# Designing an antibody Fv against 4-carboxymuconolactone decarboxylase

The target is 4-carboxymuconolactone decarboxylase from Pseudomonadota: MDKQQYEIGLKMRKEVLGAEYVERSLASADDFNRDFQQMVTEYCWGGTWGRGVLAKQQRSILNLGMLAALNRMHEFELHFRGAIRNGLTLDELKEVLLQIAVYCGIPAGVEAFRTARKVVDEMKAQGGKP

The starting Fv, numbered sequentially along each chain: VH: DVQLQESGPSLVKPSQTLSLTCSVTGDSISIDRWSWIRKFPGNRLEYMGYVAGGGVTSYNPSLKSRISITRDTSKNQYYLDLNSVTTEDTATYYCANLLKAYWGQGTLVTVSA VL: DIVLTQSPATLSVTPGNSVSLSCRASQSVFYRLHWYQQKSHESPRLLIKAADELQSGIPSRFSGSGSGTDFTLSINSVETEDFGMYFCQQSLYSPLTFGGGTKLEIK

Backbone model:
Amino acid sequence: MDKQQYEIGLKMRKEVLGAEYVERSLASADDFNRDFQQMVTEYCWGGTWGRGVLAKQQRSILNLGMLAALNRMHEFELHFRGAIRNGLTLDELKEVLLQIAVYCGIPAGVEAFRTARKVVDEMKAQGGKP
Amino acid sequence: DVQLQESGPSLVKPSQTLSLTCSVTGDSISIDRWSWIRKFPGNRLEYMGYVAGGGVTSYNPSLKSRISITRDTSKNQYYLDLNSVTTEDTATYYCANLLKAYWGQGTLVTVSA
Amino acid sequence: DIVLTQSPATLSVTPGNSVSLSCRASQSVFYRLHWYQQKSHESPRLLIKAADELQSGIPSRFSGSGSGTDFTLSINSVETEDFGMYFCQQSLYSPLTFGGGTKLEIK
């Protein structure tokens, strides 16, 4: 484990996805998946999000496009919530959804808009908190 | 500790360009969005825009034809240029990271003949 | 642009009394409404993030509530150090916008 990269990754993961969510994910880790959770934090979050050439908001936009294209819609929902937390506005996110619809096809765009609506509606029901 | 500090002239003549520098210590300007905000006499705050990673910018439409926000990552500084100023541009100018709630101390810029 | 309307414009209070400051948005900003304090000759200081999240180092006499279009900043037992300007700010729609402010002053 690169401890410095892990610490950068943990900070970034919490800033983007929310500290409570991340803490629950790590607390639920056991002998079976602990190494995977460490890899996610260190390699994924520490290895890319902390690099600085792209702002974390730009990385969120990129991830939403890739996840929609790959039809990884559970991860898309997680990162859509993270994009909102990360400071993207809804009008910016609408543009992302439109780009997905054009470049990934209308069916993928419909699913992305449906998932986005689900997140927005859940935030309204919870007083706007993710 | 993160610190932001504005610098530049305190007096600018009408029709000239207002130019300010924000020096950032304790955090990298290349990872996040870094903004300029101004406060007019009478306590009205206006968001002006940001610069982010890759030099990407976003500007308040009310200023779009006059504003430019740039950066120099080697100096960890970012800049405001506001063209064709009038006396209505007199304000205290702040640099800030709004997501993290970092603010500079502010610098008053007066536009007068 | 999202318009944030703060009321009252000025609020005079005797130290020790409690006050509430209102911020109304022209359309829903969900929870993306933040409260700042600004004293004379100082930069804005974030008090409350996301409608109700008290920031570290801010006294517990400050609290926030509301969602959507109607938000309230409450100060229980105002102290002399609390006098100054209070601004709300929304971060859901571009451009980011601030309210017109409420001046809290000694009665």

Every structure and binding outcome here is a computed prediction, and none has been measured experimentally.

## The K56 and Q58 patch and the light-chain loops

Trial 1 makes H:D32K + H:G53D + L:L92F (H: and L: mark the binder's heavy and light chains, and unprefixed residues are the target's). Predicted binding is weaker than at the start, which remains the current lead. Originally, H:D32 forms a salt bridge with K56, the H:G53 backbone hydrogen-bonds to Q58, and L:L92 rests against L90. The variant has no reliable pose to compare. A lysine facing K56 plausibly causes repulsion, but any of the three replacements could be responsible.

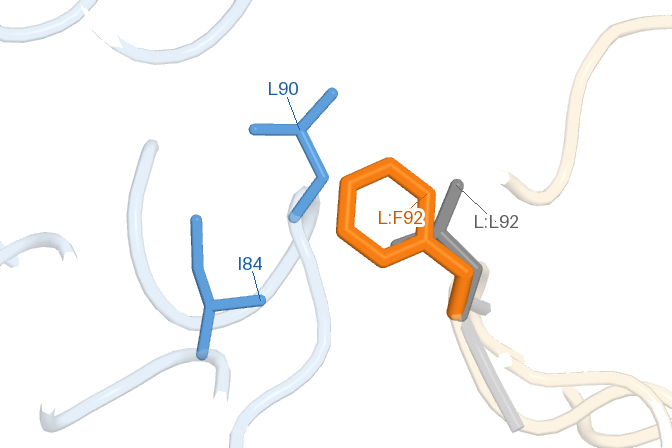
L:L92F near I84 and L90, with the old side chain gray, the new one orange and target residues blue. Only one of the repeated predictions is pictured each time, with dashes for its possible hydrogen bonds; a bond that most other predictions lack is treated as absent in the text.

Trial 2, L:R32M, strengthens predicted binding and becomes the current lead. Arginine lies against I84 and hydrogen-bonds to its backbone, while methionine keeps only the packing. L:E53 gains a salt bridge with R85, and H:L99 gains contact with G87. A neutral, hydrophobic side chain probably suits a site beside both I84 and the positive R85.

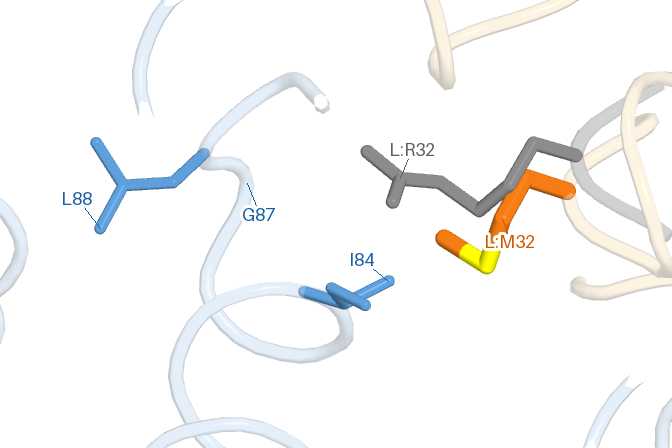
L:R32M with I84, G87 and L88.

In trial 3, H:G53S gives stronger predicted binding and is carried forward. The hydrogen bond to Q58 now comes from the serine hydroxyl instead of the backbone. Neighboring binder residues lose hydrogen bonds to V53, K56 and Q57, so the contacts alone do not explain the gain.

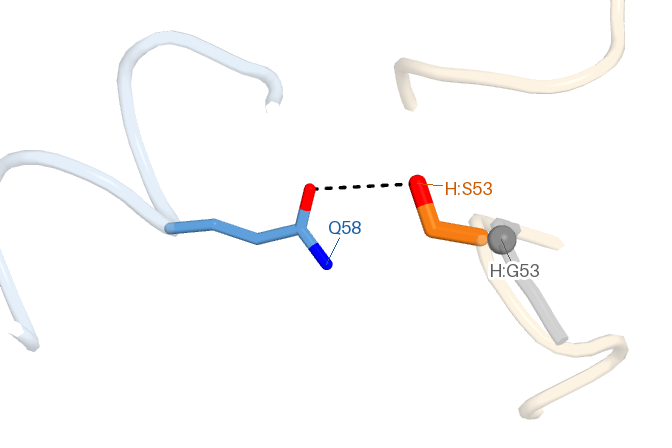
H:G53S beside Q58, with the old binder overlaid on the new pose.

## Around L90 and M123

Trial 4 tests L:L92V, which leaves predicted binding essentially unchanged and is not kept. Like leucine, valine touches L90 and makes a backbone-to-backbone hydrogen bond with it. That bond needs no particular side chain, which may explain why a smaller aliphatic residue serves equally well.

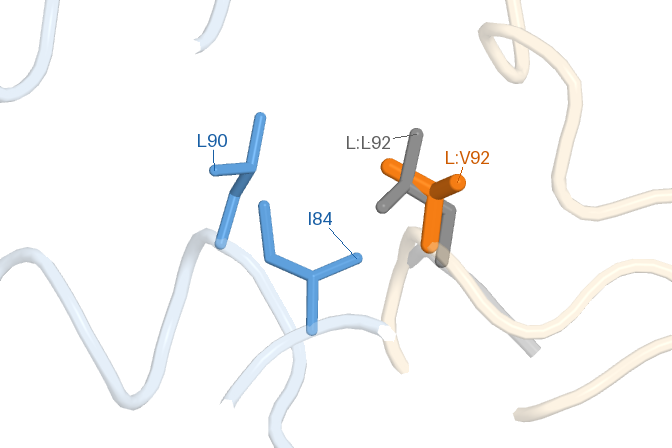
L:L92V beside I84 and L90.

With L:Y31Q + L:S91H + L:L92F in trial 5, predicted binding is far weaker, and the current lead stays. Beforehand, the L:Y31 ring covers M123, G128 and K129, L:S91 grazes T89, and L:L92 meets L90. Afterward, the binder cannot be placed with confidence. Losing the ring or crowding the CDR-L3 loop could each be costly. L:L92F has now appeared in two variants without a dependable pose, though never alone.

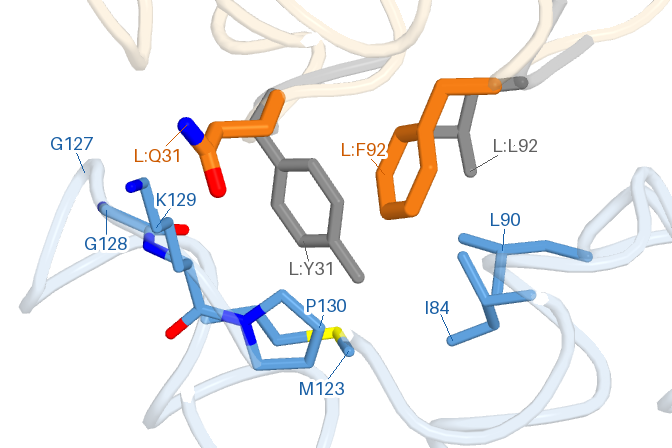
L:Y31Q and L:L92F with I84, L90, M123 and the G127–P130 stretch.

## Q57, N86 and the hydrophobic patch

Trial 6 combines H:L99Q + L:M32I + L:Q55E. The set is expected to help, and all three enter the current lead. Where leucine lies against Q57, the amide of H:Q99 hydrogen-bonds to Q57 and the N86 backbone. L:I32 keeps methionine's contact with I84 but not with R85, and L:F30 now reaches I84 too. Neither residue at L:55 touches the target steadily. Better polar pairing or snugger packing could explain the gain, but no replacement can be credited individually.

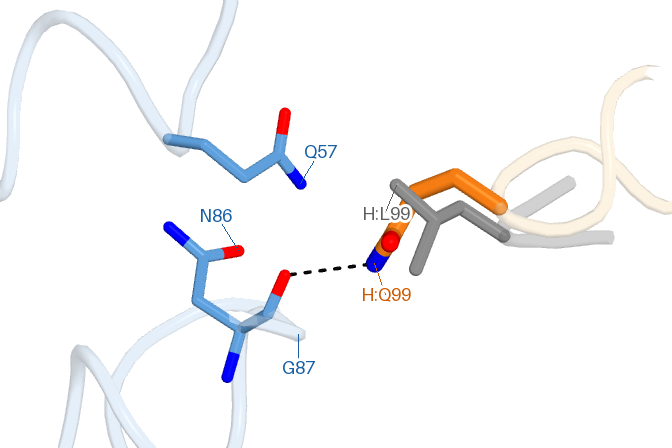
H:L99Q among Q57, N86 and G87.

L:Y93F, in trial 7, makes no real difference to predicted binding, so tyrosine stays. Both rings sit against L90, suggesting that the hydroxyl contributes little here.

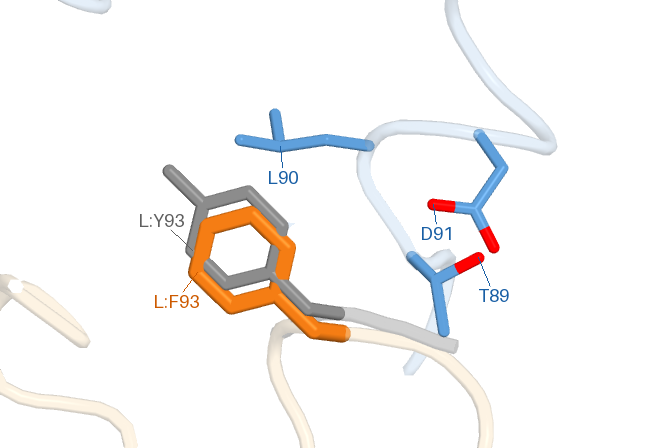
L:Y93F next to T89, L90 and D91.

Trial 8 introduces H:Q99L + H:K100R + L:F30L, which is expected to hurt badly and is set aside. L:F30 spans I84, L90, V120, M123 and K124, whereas leucine reaches only the last two. H:L99 trades glutamine's hydrogen bonds for packing on N86 and G87, and H:100 has no steady contact either way. L:S94 also loses its hydrogen bonds to T89 and D91. An underfilled hydrophobic patch is a likely cause, although the three replacements are not separated.

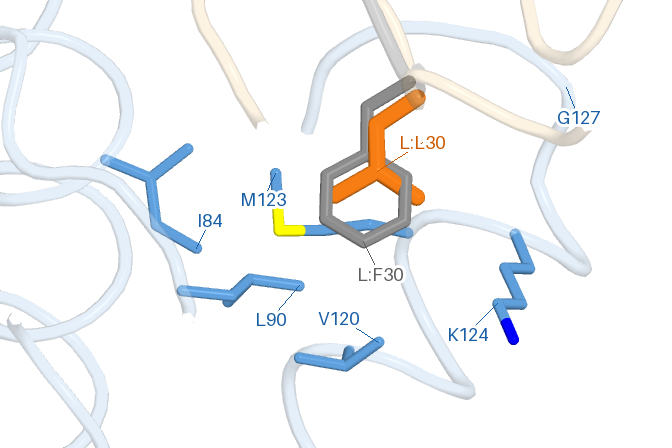
L:F30L with I84, L90, V120, M123, K124 and G127.

## Beside G87 and T89

Predicted binding is weaker with L:S28D + L:S91M + L:L92I in trial 9, so none is retained. The replaced positions behave much as before: L:28 brushes K124, L:91 brushes T89, and L:92 keeps its packing and backbone bond with L90. The aspartate forms no salt bridge with K124. Elsewhere, H:Q99 loses its bond to Q57 and L:F30 loses I84, hinting at a small, unfavorable shift in the pose.

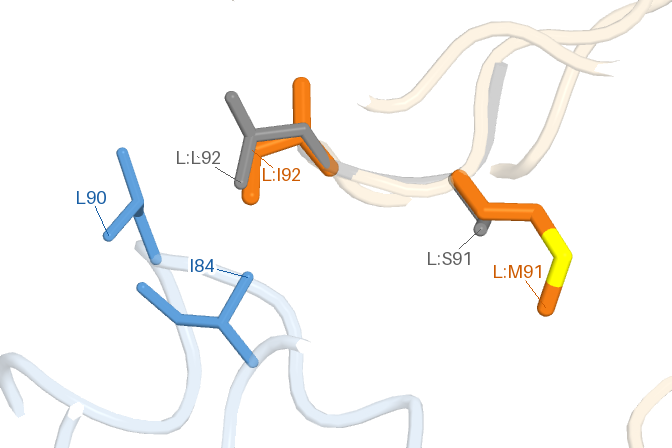
L:L92I and L:S91M near I84 and L90.

Trial 10 pairs H:Q99L + L:S91Q, and stronger predicted binding makes this the current lead. H:L99 gives up two hydrogen bonds and packs against Q57 again. L:Q91 lightly touches G87 as well as T89, perhaps filling space that serine leaves open, though such faint contacts explain little. Position H:99 has now changed in both directions within favorable combinations, so its hydrogen bonds appear dispensable.

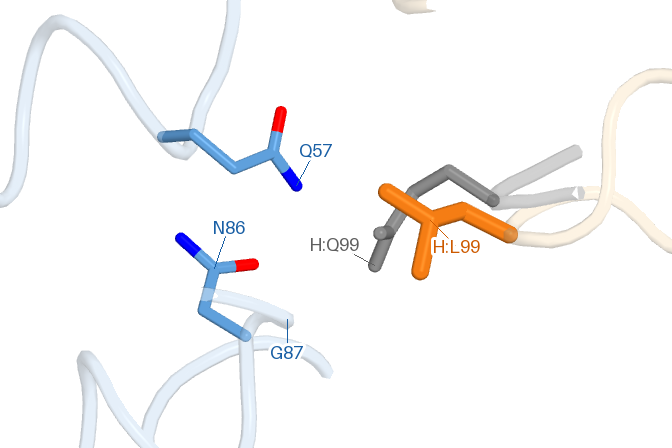
H:Q99L among Q57, N86 and G87.

## E92 and the M123–P130 stretch

Trial 11, H:I31A + H:R33K + L:Y31F, weakens predicted binding and is dropped. Alanine scarcely reaches V53, which isoleucine packs against, while lysine preserves arginine's salt bridge with E92. L:F31 keeps tyrosine's contacts with M123 and K129 and adds R85, G128 and P130. However, L:S94 loses its bond to T89 and its packing on D91. Broader contact at one position evidently does not ensure a better interface overall.

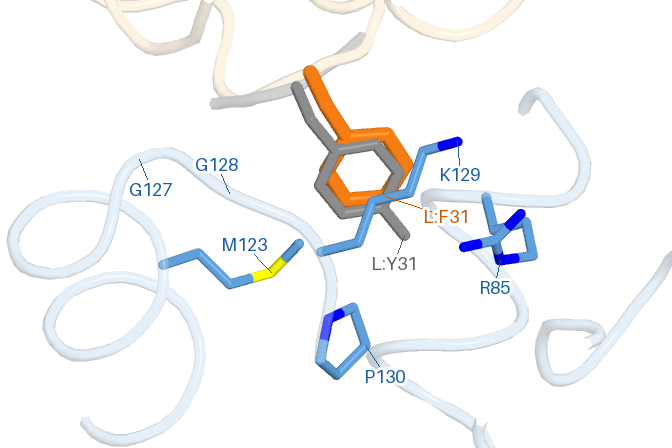
L:Y31F with R85, M123 and the G127–P130 stretch.

In trial 12, L:F30Y makes predicted binding much weaker, so phenylalanine stays. Tyrosine retains V120 and K124 but loses I84, L90 and M123, and L:S94 no longer packs on D91. The only chemical difference is a hydroxyl. It probably lacks room or a polar partner in this hydrophobic patch and displaces the ring. The same chemical difference hardly matters at L:93, showing how much the surroundings count.

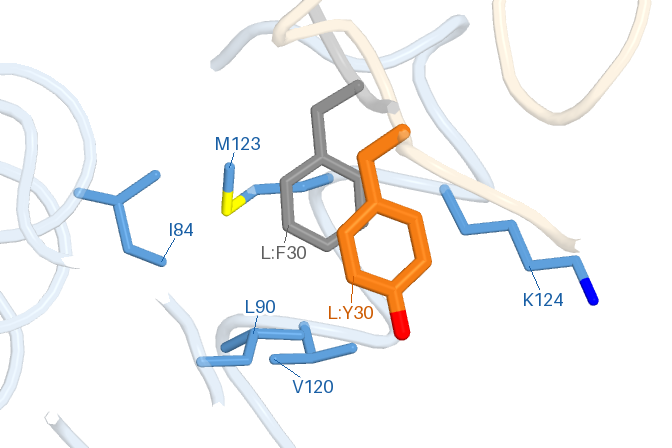
L:F30Y with I84, L90, V120, M123 and K124.

## Around K124, I84 and R85

L:S28R, in trial 13, is expected to hurt severely and is not adopted. Serine only skims K124, yet with arginine no trustworthy pose emerges. A long, positive side chain might repel K124 or disturb the loop carrying L:F30, though without a pose this remains conjecture.

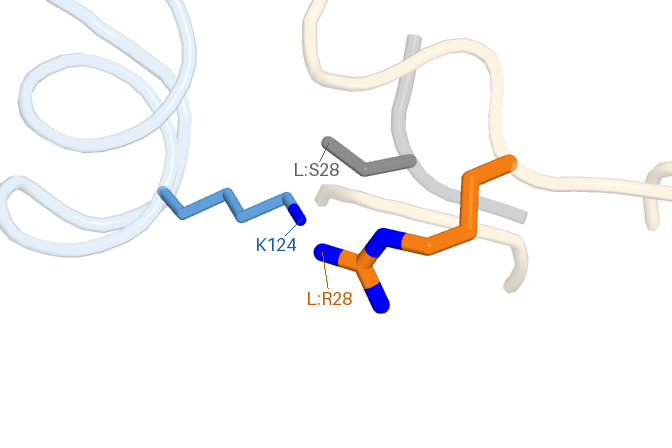
L:S28R near K124.

Trial 14 makes H:A101G + L:I32M + L:Q91S. Predicted binding is weaker, and the current lead stands. H:101 has no steady contact before or after, L:M32 adds R85 to the I84 contact, and L:S91 no longer brushes G87. Heavy-chain contacts rearrange, with H:D32 regaining its salt bridge to K56, while L:S94 loses its backbone bond to D91. The result is consistent with L:I32 or L:Q91 being useful, but a more flexible CDR-H3 loop could also explain it.

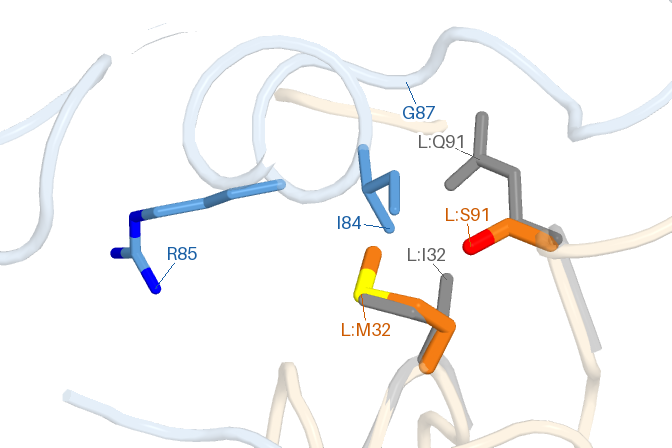
L:I32M and L:Q91S with I84, R85 and G87.

## What the target wants from a binder

The best design overall comes from trial 10 and differs from the start by H:G53S + L:R32I + L:Q55E + L:S91Q. Its interface is confidently modelled, and its predicted binding is far stronger than the starting design's.

Its sequence: VH: DVQLQESGPSLVKPSQTLSLTCSVTGDSISIDRWSWIRKFPGNRLEYMGYVASGGVTSYNPSLKSRISITRDTSKNQYYLDLNSVTTEDTATYYCANLLKAYWGQGTLVTVSA VL: DIVLTQSPATLSVTPGNSVSLSCRASQSVFYILHWYQQKSHESPRLLIKAADELESGIPSRFSGSGSGTDFTLSINSVETEDFGMYFCQQQLYSPLTFGGGTKLEIK

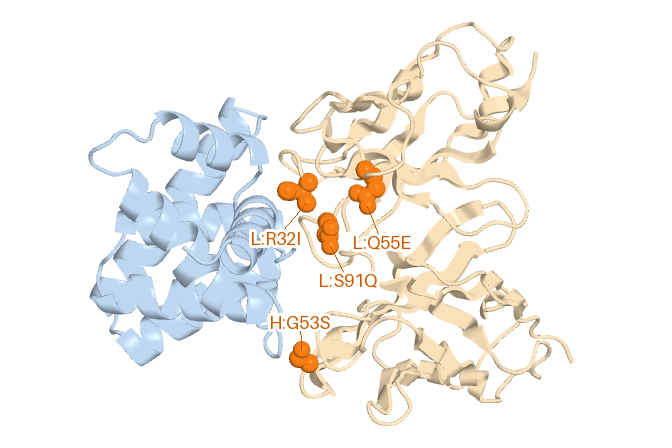
The whole final complex, with the target pale blue, the binder pale orange and side chains that differ from the start as orange spheres.

The predictions favor an interface carried mainly by the light chain. At its center, phenylalanine at L:30 covers I84, L90, V120, M123 and K124, beside a neutral, hydrophobic residue at L:32 against I84. L90 accepts leucine or valine at L:92 and either tyrosine or phenylalanine at L:93, while the L:Y31 ring lies on M123 and K129.

Polar contacts surround this core in the best model, although none is tested alone. Acidic L:D52 and L:E53 pair with K129, L:E53 also pairs with R85, and L:S94 hydrogen-bonds to T89 and D91. On the heavy chain, H:R33 and H:Y50 engage E92, while H:I31 and H:L99 pack on V53 and Q57. Serine is favored over glycine at H:53, even though its Q58 bond is not a steady feature of the best model.

The clearest things to avoid are tyrosine at L:30 and arginine at L:28 or L:32, each judged by a single replacement. The predictions also caution against leucine at L:30, phenylalanine at L:92, glutamine at L:31 and lysine at H:32, though that evidence comes only from combinations.